# Designing a minibinder against a Croceimicrobium phosphatase-domain protein

Our target is the phosphotyrosine protein phosphatase I domain-containing protein from Croceimicrobium.

Target sequence: MSQILIVGQENAIRSQMLEGILKKILGHKSRIYSCGFEPSGVDPQAIRAMAEEQVVIAGHTSDALEEFHSFQFDHIFFFPIEKEEHIQSLFPQSKLIHLAIPEISGYGGLERLEQIRRLRSDLQEKAQELIAGYLS

Starting binder: HILRILEALGEILEFLIFYFNKKYQRARRNGGNPDARRLYQIILQILGLLLRAIVVEAKEERRRRRRARERRRRHHR

The two are predicted to dock like this:
């Protein structure tokens, strides 16, 4: 059973949403975790956007990267490119794949919710690409 | 109106989640109290599940209203 770690900055939006999406697609085929360098809690608009697609992230916690250093992962998908060497040093046997998807900042409002809905669509497409590359 | 109530509850829950996210982040950093950190995580999990339930209920209520409009259109007069 493959193990996947998704590393974001705050583990609030991008990494949480991608974790939920991959869990839905891969089910029991993979164990999927997410974390961040500075966990800040799951974003409420991310919860809302994922609930619209029947993906559950509502009960998730935001977890620190340090909590996972005793684990082994086959693949690590990460967003903060400037942290690549640090992540690799903690997980020398893992294959790292950078995801060039920008952070969404701020709080609340319909415009922000639409940005998060677009991010949801982008992450759904990215998930398909990662699965295809992973299975190749 | 039930949709307005659900929307108001959703906004309140989003604010509470934002508020407790700030508390959690602070409690996690600076050698904070680990009991407080765990409490905030539990509160956030509960608030998140409530928000999800509100989102699902609002979606179902909108679906019910669309179906009611369709029935009225078919049975008008």
């Amino acid at each position: 059973m493959s193990q996947i770690l998704i590393v974001g900055q705050e583990n609030a939006i991008r990494s949480q949403m991608l974790e939920g999406i991959l869990k839905k697609i891969l089910g029991h085929k993979s164990r999927i975790y997410s974390c961040g360098f500075e966990p800040s809690g799951v974003d409420p608009q991310a919860i809302r956007a994922m609930a619209e697609e029947q993906v559950v992230i509502a009960g998730h916690t935001s977890d620190a990267l340090e909590e996972f250093h005793s684990f082994q992962f086959d693949h690590i998908f990460f967003f903060p490119i400037e942290k690549e060497e640090h992540i690799q040093s903690l997980f020398p046997q893992s294959k790292l794949i950078h995801l060039a998807i920008p952070e969404i900042s701020g709080y609340g409002g319909l415009e922000r919710l639409e940005q998060i809905r677009r991010l949801r669509s982008d992450l759904q497409e990215k998930a398909q690409e990662l699965i295809a590359g992973y299975l190749s | 109106h039930i949709l307005r109530i659900l929307e108001a509850l959703g906004e309140i829950l989003e604010f509470l989640i934002f508020y407790f996210n700030k508390k959690y982040q602070r409690a996690r950093r600076n050698g904070g109290n680990p009991d407080a950190r765990r409490l905030y995580q539990i509160i956030l999990q509960i608030l998140g599940l409530l928000l999800r339930a509100i989102v699902v209920e609002a979606k179902e209520e909108r679906r019910r209203r669309r179906r009611a409009r369709e029935r009225r259109r078919r049975h008008h007069r």

All the structures and binding effects we discuss are computed by a model, not measured.

## Around the target's Pro39, Pro44 and Arg48

We begin with Ile17Met + Arg28Lys, in the binder's first helix. In the starting design, our first baseline, Ile17 rests on target Pro44 and Arg28 on target Pro39. Predicted binding is much weaker, so the pair is dropped. Met17 adds target Ile47 and Lys28 hydrogen-bonds to the Pro39 backbone, but binder Tyr24 loses its bond to the target's Ser62 backbone. That loss may matter, though we cannot blame either replacement alone.

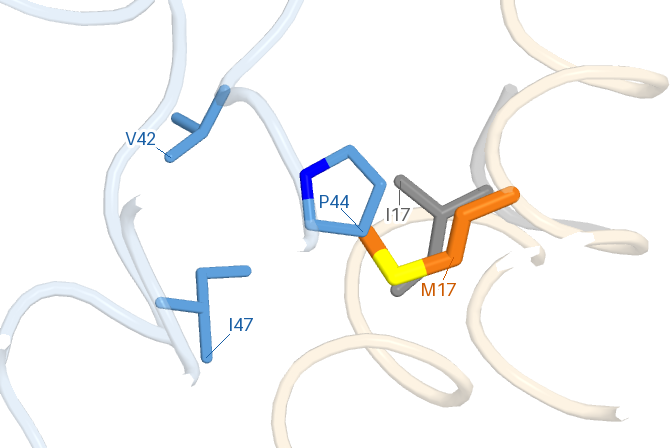
Ile17Met, with the old side chain gray, the new one orange, and target Val42, Pro44 and Ile47 blue. These views use one predicted model apiece and draw its polar contacts as dashes; a bond that most other predictions lack is treated as absent in the text.

On the second helix, Val55Thr changes a residue lying against target Arg48 and Ala51. Predicted affinity increases, and this becomes the baseline. Thr55 keeps both contacts, while binder Glu14 and Leu51 gain packing against Arg48. A hydroxyl on a valine-sized side chain plausibly suits this charged neighbor.

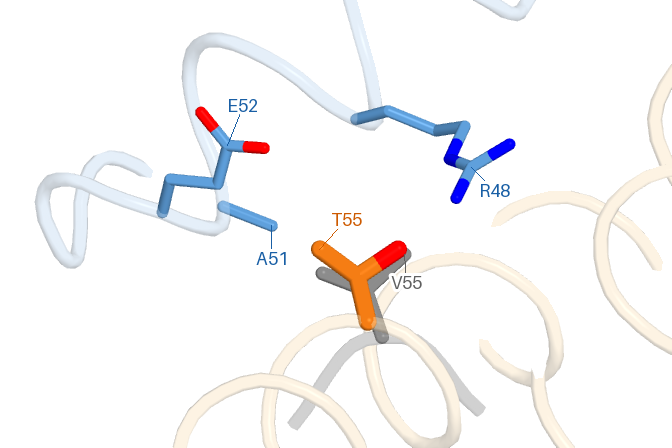
Val55Thr beside target Arg48, Ala51 and Glu52.

Now consider Glu14Phe + Leu51Tyr. Both old residues touch target Pro44 and Arg48; Glu14 forms a salt bridge with that arginine, and Leu51 also reaches target Ile47. The modelled interaction gets far weaker. No reliable bound arrangement emerges, so lost charge pairing and aromatic crowding are only possible explanations.

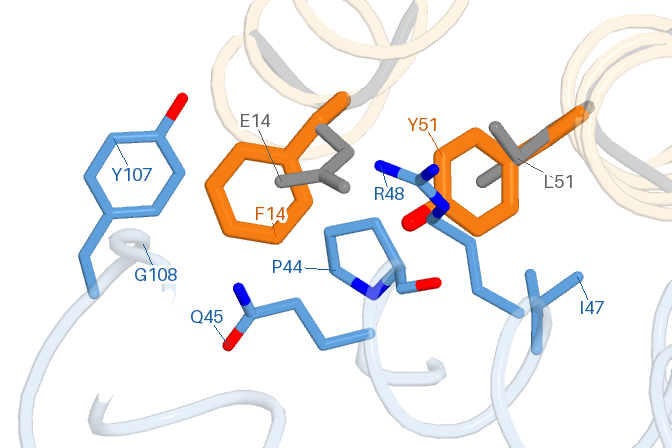
Glu14Phe + Leu51Tyr laid onto the baseline pose, near target Pro44, Ile47 and Arg48.

Thr55Gln + Val56Leu lengthens two binder neighbors: the threonine against target Arg48 and Ala51, and a valine that just grazes Ala51. This candidate is expected to be a much weaker binder. Space here may be limited, but its placement is too uncertain to tell.

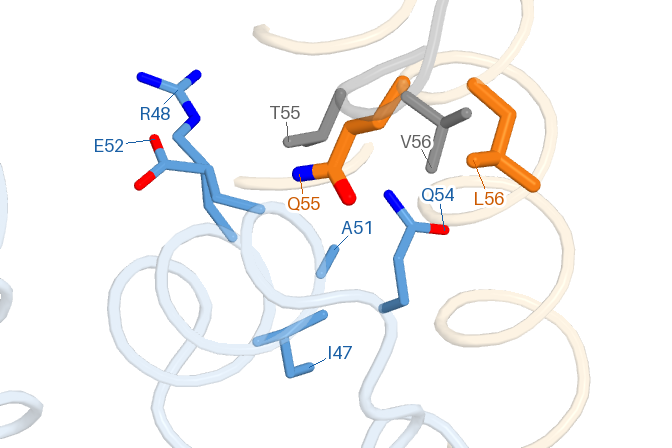
Thr55Gln + Val56Leu with target Arg48, Ala51 and Gln54.

Glu14Gln + Arg28Val neutralizes the partner of target Arg48 and shortens an arginine that now only skims target Pro39, Ala64 and Glu67. Predicted affinity decreases sharply. Gln14 still hydrogen-bonds to Arg48, and binder Glu11 picks up a salt bridge to it, while Val28 makes no consistent contact. The new bridge may be a poor substitute, although either replacement could be responsible.

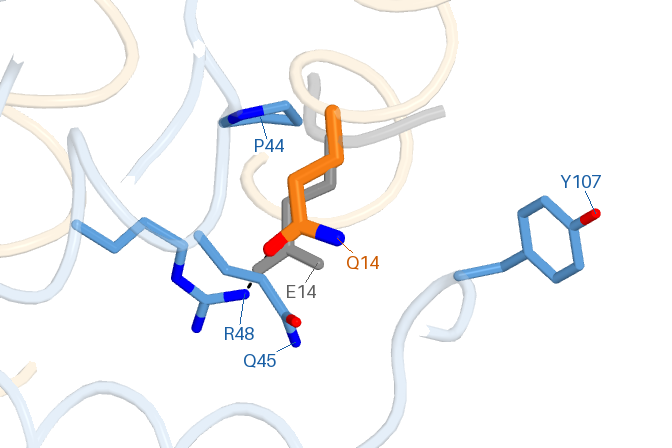
Glu14Gln among target Pro44, Gln45 and Arg48.

Next comes Phe18Ser + Asn21Gly. Phe18 leans on target Tyr107, and Asn21 touches target Gly41 while hydrogen-bonding to the target's Val42 backbone. The pair is predicted to impair binding severely. Both smaller residues make only glancing contact, probably leaving gaps, and glycine may also loosen the helix.

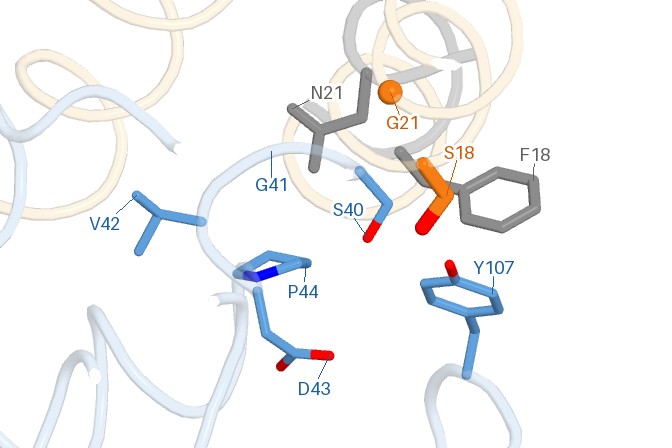
Phe18Ser + Asn21Gly facing target Ser40 through Pro44, and Tyr107.

With Glu14Leu + Leu44Ile, we change the glutamate against target Pro44 and Arg48, plus a leucine that brushes target Ala58. Predicted binding is far weaker, and the Val55Thr design remains the baseline. The missing salt bridge is a reasonable suspect, but we have no trustworthy complex to inspect.

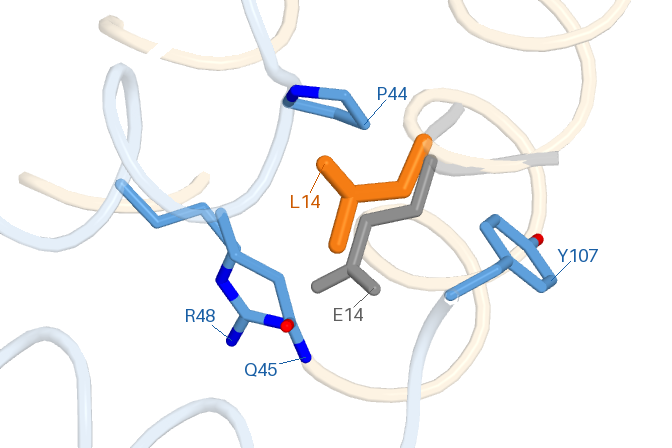
Glu14Leu laid onto the baseline pose, near target Pro44, Gln45 and Arg48.

## The target loops at Ala58 and Gly41

Gly48Ala + Leu49Tyr takes us to the middle of the second helix. Binder Gly48 scarcely reaches target Ile47 and Ala58, while Leu49 sits against Ala58. The modelled interaction gets stronger, and both replacements join the baseline. Ala48 now meets Ala58, and Tyr49 covers target Ala58 and Gly59, although binder Gln45 loses its bond to the Gly59 backbone. Fuller coverage of these small residues and alanine's preference for helices could both contribute.

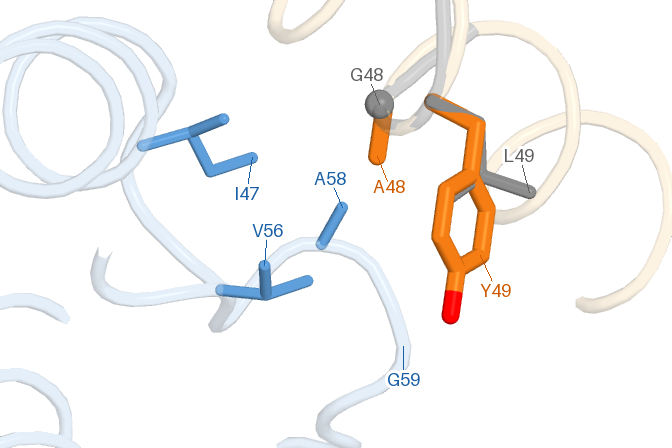
Gly48Ala + Leu49Tyr against target Ile47, Ala58 and Gly59.

In Glu11Lys + Asn21Leu, the old glutamate has only marginal contact with target Arg48, whereas the asparagine touches target Gly41 and bonds to the target's Val42 backbone. Predicted affinity decreases. Leu21 keeps the Gly41 contact, but its side chain cannot hydrogen-bond, and Lys11 finds no steady partner. The lost bond or added positive charge near Arg48 could explain the decline.

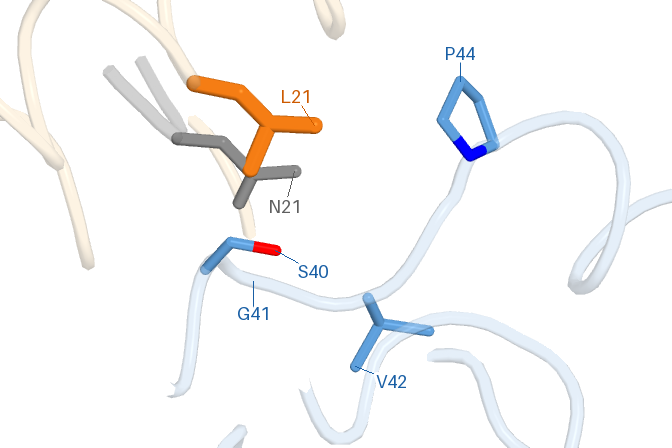
Asn21Leu beside target Ser40, Gly41 and Val42.

## The target helix from Pro44 to Glu52

Arg52Tyr replaces a binder residue lying across target Ala51 and Val56. Predicted binding is essentially unchanged, so the baseline keeps arginine. Tyrosine touches the same two residues, suggesting that nonpolar contact counts for more here than charge.

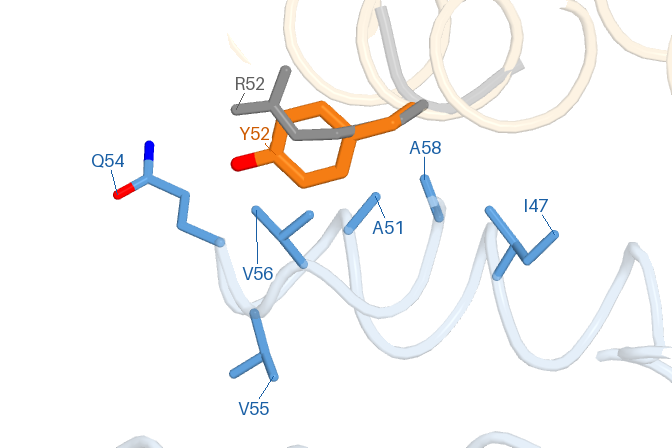
Arg52Tyr with target Ala51 and Val56.

What about Val56Gln, at the binder valine that lightly touches target Ala51? The modelled interaction becomes much weaker. Yet the glutamine gains hydrogen bonds to the Ala51 backbone and target Gln54. The contacts do not explain this result.

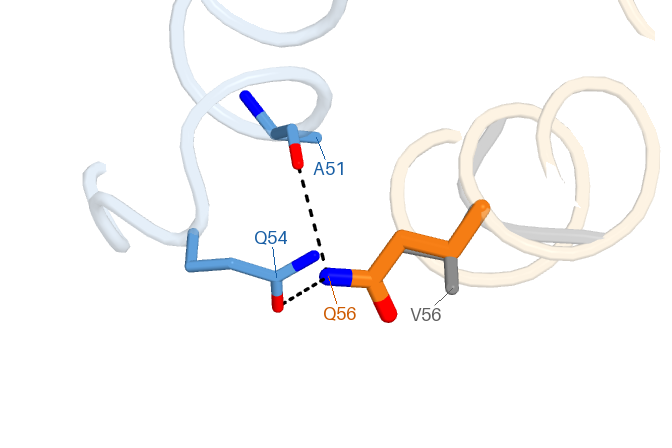
Val56Gln near target Ala51 and Gln54.

Asn21Gly + Leu51Ile alters both the partner of the target's Val42 backbone and the leucine spanning target Pro44, Ile47 and Arg48. Predicted affinity falls steeply. Gly21 merely grazes target Ser40, and Ile51 retains only Arg48. Each helix gives up contacts, so both replacements may share the cost.

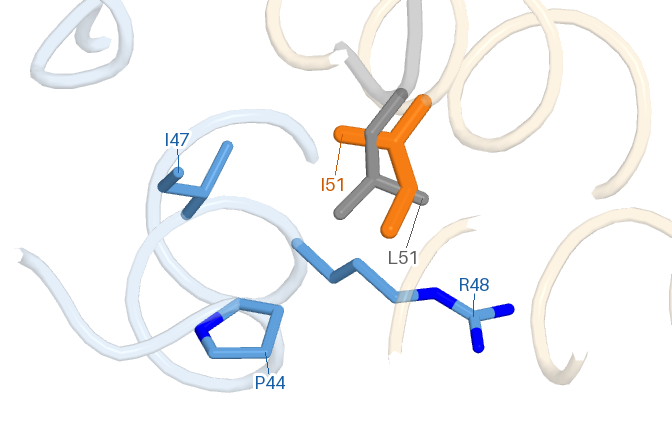
Leu51Ile facing target Pro44, Ile47 and Arg48.

Leu51Val changes that same leucine, with its three target contacts, by itself. We get a far weaker predicted binder. The binder shifts, placing Val51 against target Arg48, Ala51 and Glu52, and first-helix contacts rearrange. Leucine's reach and shape appear to help position the whole interface.

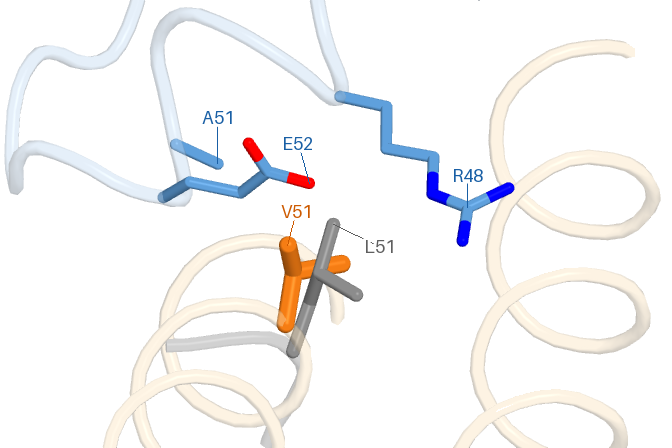
Leu51Val with the old binder laid onto the new pose, beside target Arg48, Ala51 and Glu52.

Take Glu14Ala + Phe15Leu. Glu14 pairs with target Arg48, and the backbone of Phe15 hydrogen-bonds to target Tyr107. These replacements are predicted to impair binding greatly, and the binder cannot be placed with confidence. Since leucine could still offer that backbone bond, suspicion again falls on losing the glutamate, without proof.

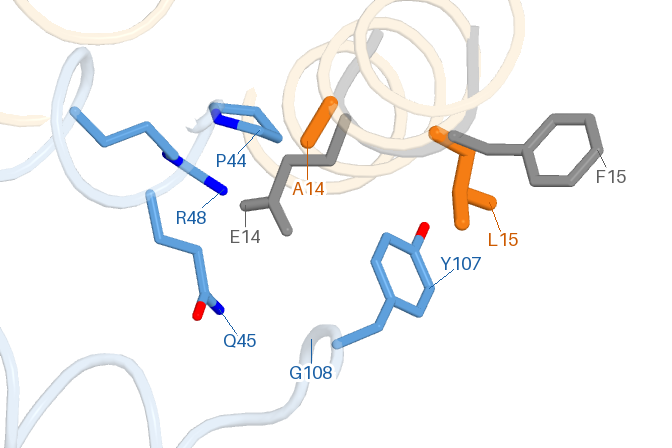
Glu14Ala + Phe15Leu laid onto the baseline pose, near target Pro44, Arg48 and Tyr107.

## The interface edges at target Pro39 and Glu52

Our baseline still carries Val55Thr + Gly48Ala + Leu49Tyr when we add Ile17Met + Arg28Met. Ile17 touches target Pro44. Arg28 here meets three target residues: Pro39 by packing, Ser62 through a backbone hydrogen bond and Glu67 through a salt bridge. Predicted binding is stronger, and we carry both replacements forward.

Met17 adds target Ile47, Met28 keeps only Pro39, and binder Phe18 gains target Asp43, Pro44 and Gly108. Broader packing may outweigh the lost polar contacts. Recall that Met17 fared badly alongside Lys28. That points toward position 28, but the baseline has also changed, so neither methionine earns sole credit.

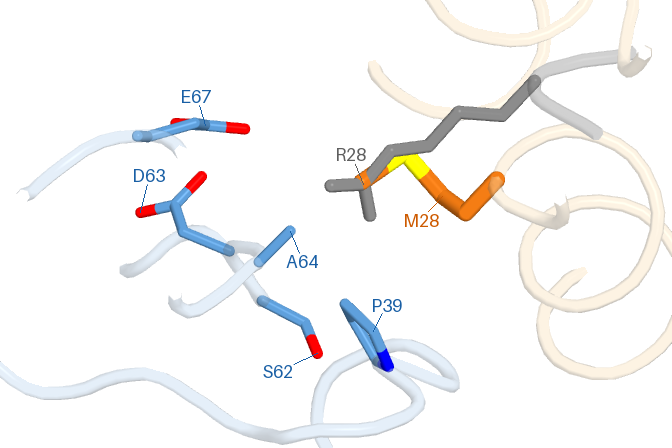
Arg28Met among target Pro39, Ser62 and Glu67.

For Arg52Tyr + Val56Arg, the old arginine now rests on target Val56 and Ala58, and the binder's own Val56 hardly reaches target Ala51. Predicted affinity holds about level, leaving the baseline as it is. Tyr52 contacts target Ala51 and Val56. Arg56 bonds to the backbone of target Ala51 and Glu52, while binder Thr55 loses a hydrogen bond to target Arg48. Gains and losses may cancel.

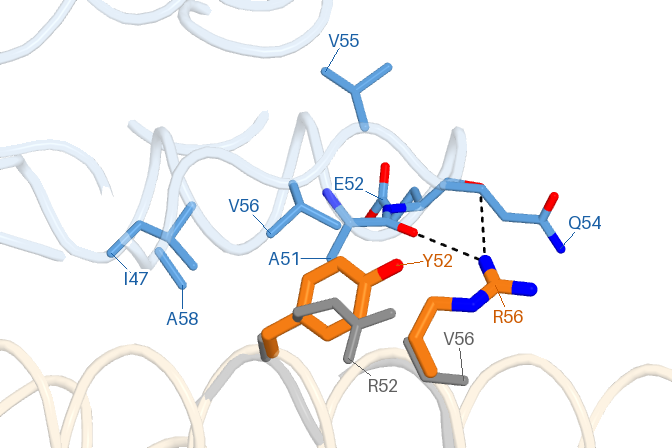
Arg52Tyr + Val56Arg beside target Ala51, Glu52, Gln54 and Val56.

Asn21Gln + Lys59Met changes two residues that hydrogen-bond to the target backbone, at Val42 and Glu52 respectively. This candidate is expected to bind much more weakly. Gln21 bonds to the backbone of target Ser40, Gly41 and Val42, but Met59 only rests against Glu52, and binder Met17 and Phe18 each lose some packing. Perhaps the longer amide displaces its helix, or the lysine's bond matters.

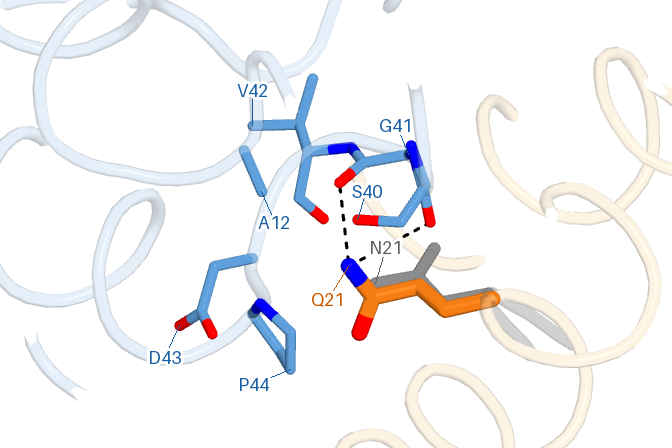
Asn21Gln facing target Ser40, Gly41 and Val42.

## The interface as a whole

The best design carries Ile17Met + Arg28Met + Gly48Ala + Leu49Tyr + Val55Thr. Its predicted binding is far stronger than the starting design's, and its interface is modelled with confidence.

Final binder: HILRILEALGEILEFLMFYFNKKYQRAMRNGGNPDARRLYQIILQILAYLLRAITVEAKEERRRRRRARERRRRHHR

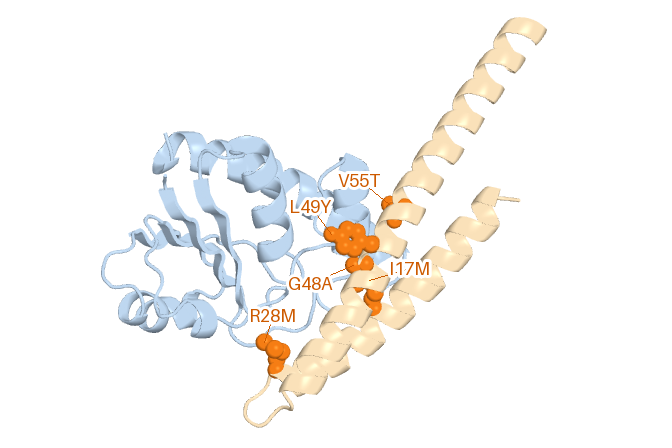
The final complex, with the target pale blue, the binder pale orange and side chains that differ from the start as orange spheres.

So what does this target want? At the center, the predictions favor leucine at binder position 51, against target Pro44 and Arg48, and a compact, polar threonine at 55. Single replacements support both. They also favor an acidic Glu14 for target Arg48, an aromatic Phe18 by target Tyr107, and the short amide of Asn21 for the target's Val42 backbone, though that evidence comes from paired replacements.

Around this center, the predictions favor added packing: flexible, nonpolar methionines together at binder positions 17 and 28, and alanine with tyrosine at 48 and 49, over target Ala58 and Gly59. Binder position 52 accepts arginine or tyrosine, and Lys59 seems worth keeping.

The predictions argue against valine at binder position 51, glutamine at 56, and candidates that give up Glu14 or Asn21. They also give us reason to check the whole interface after every replacement, because extra hydrogen bonds at one position can accompany much weaker predicted binding.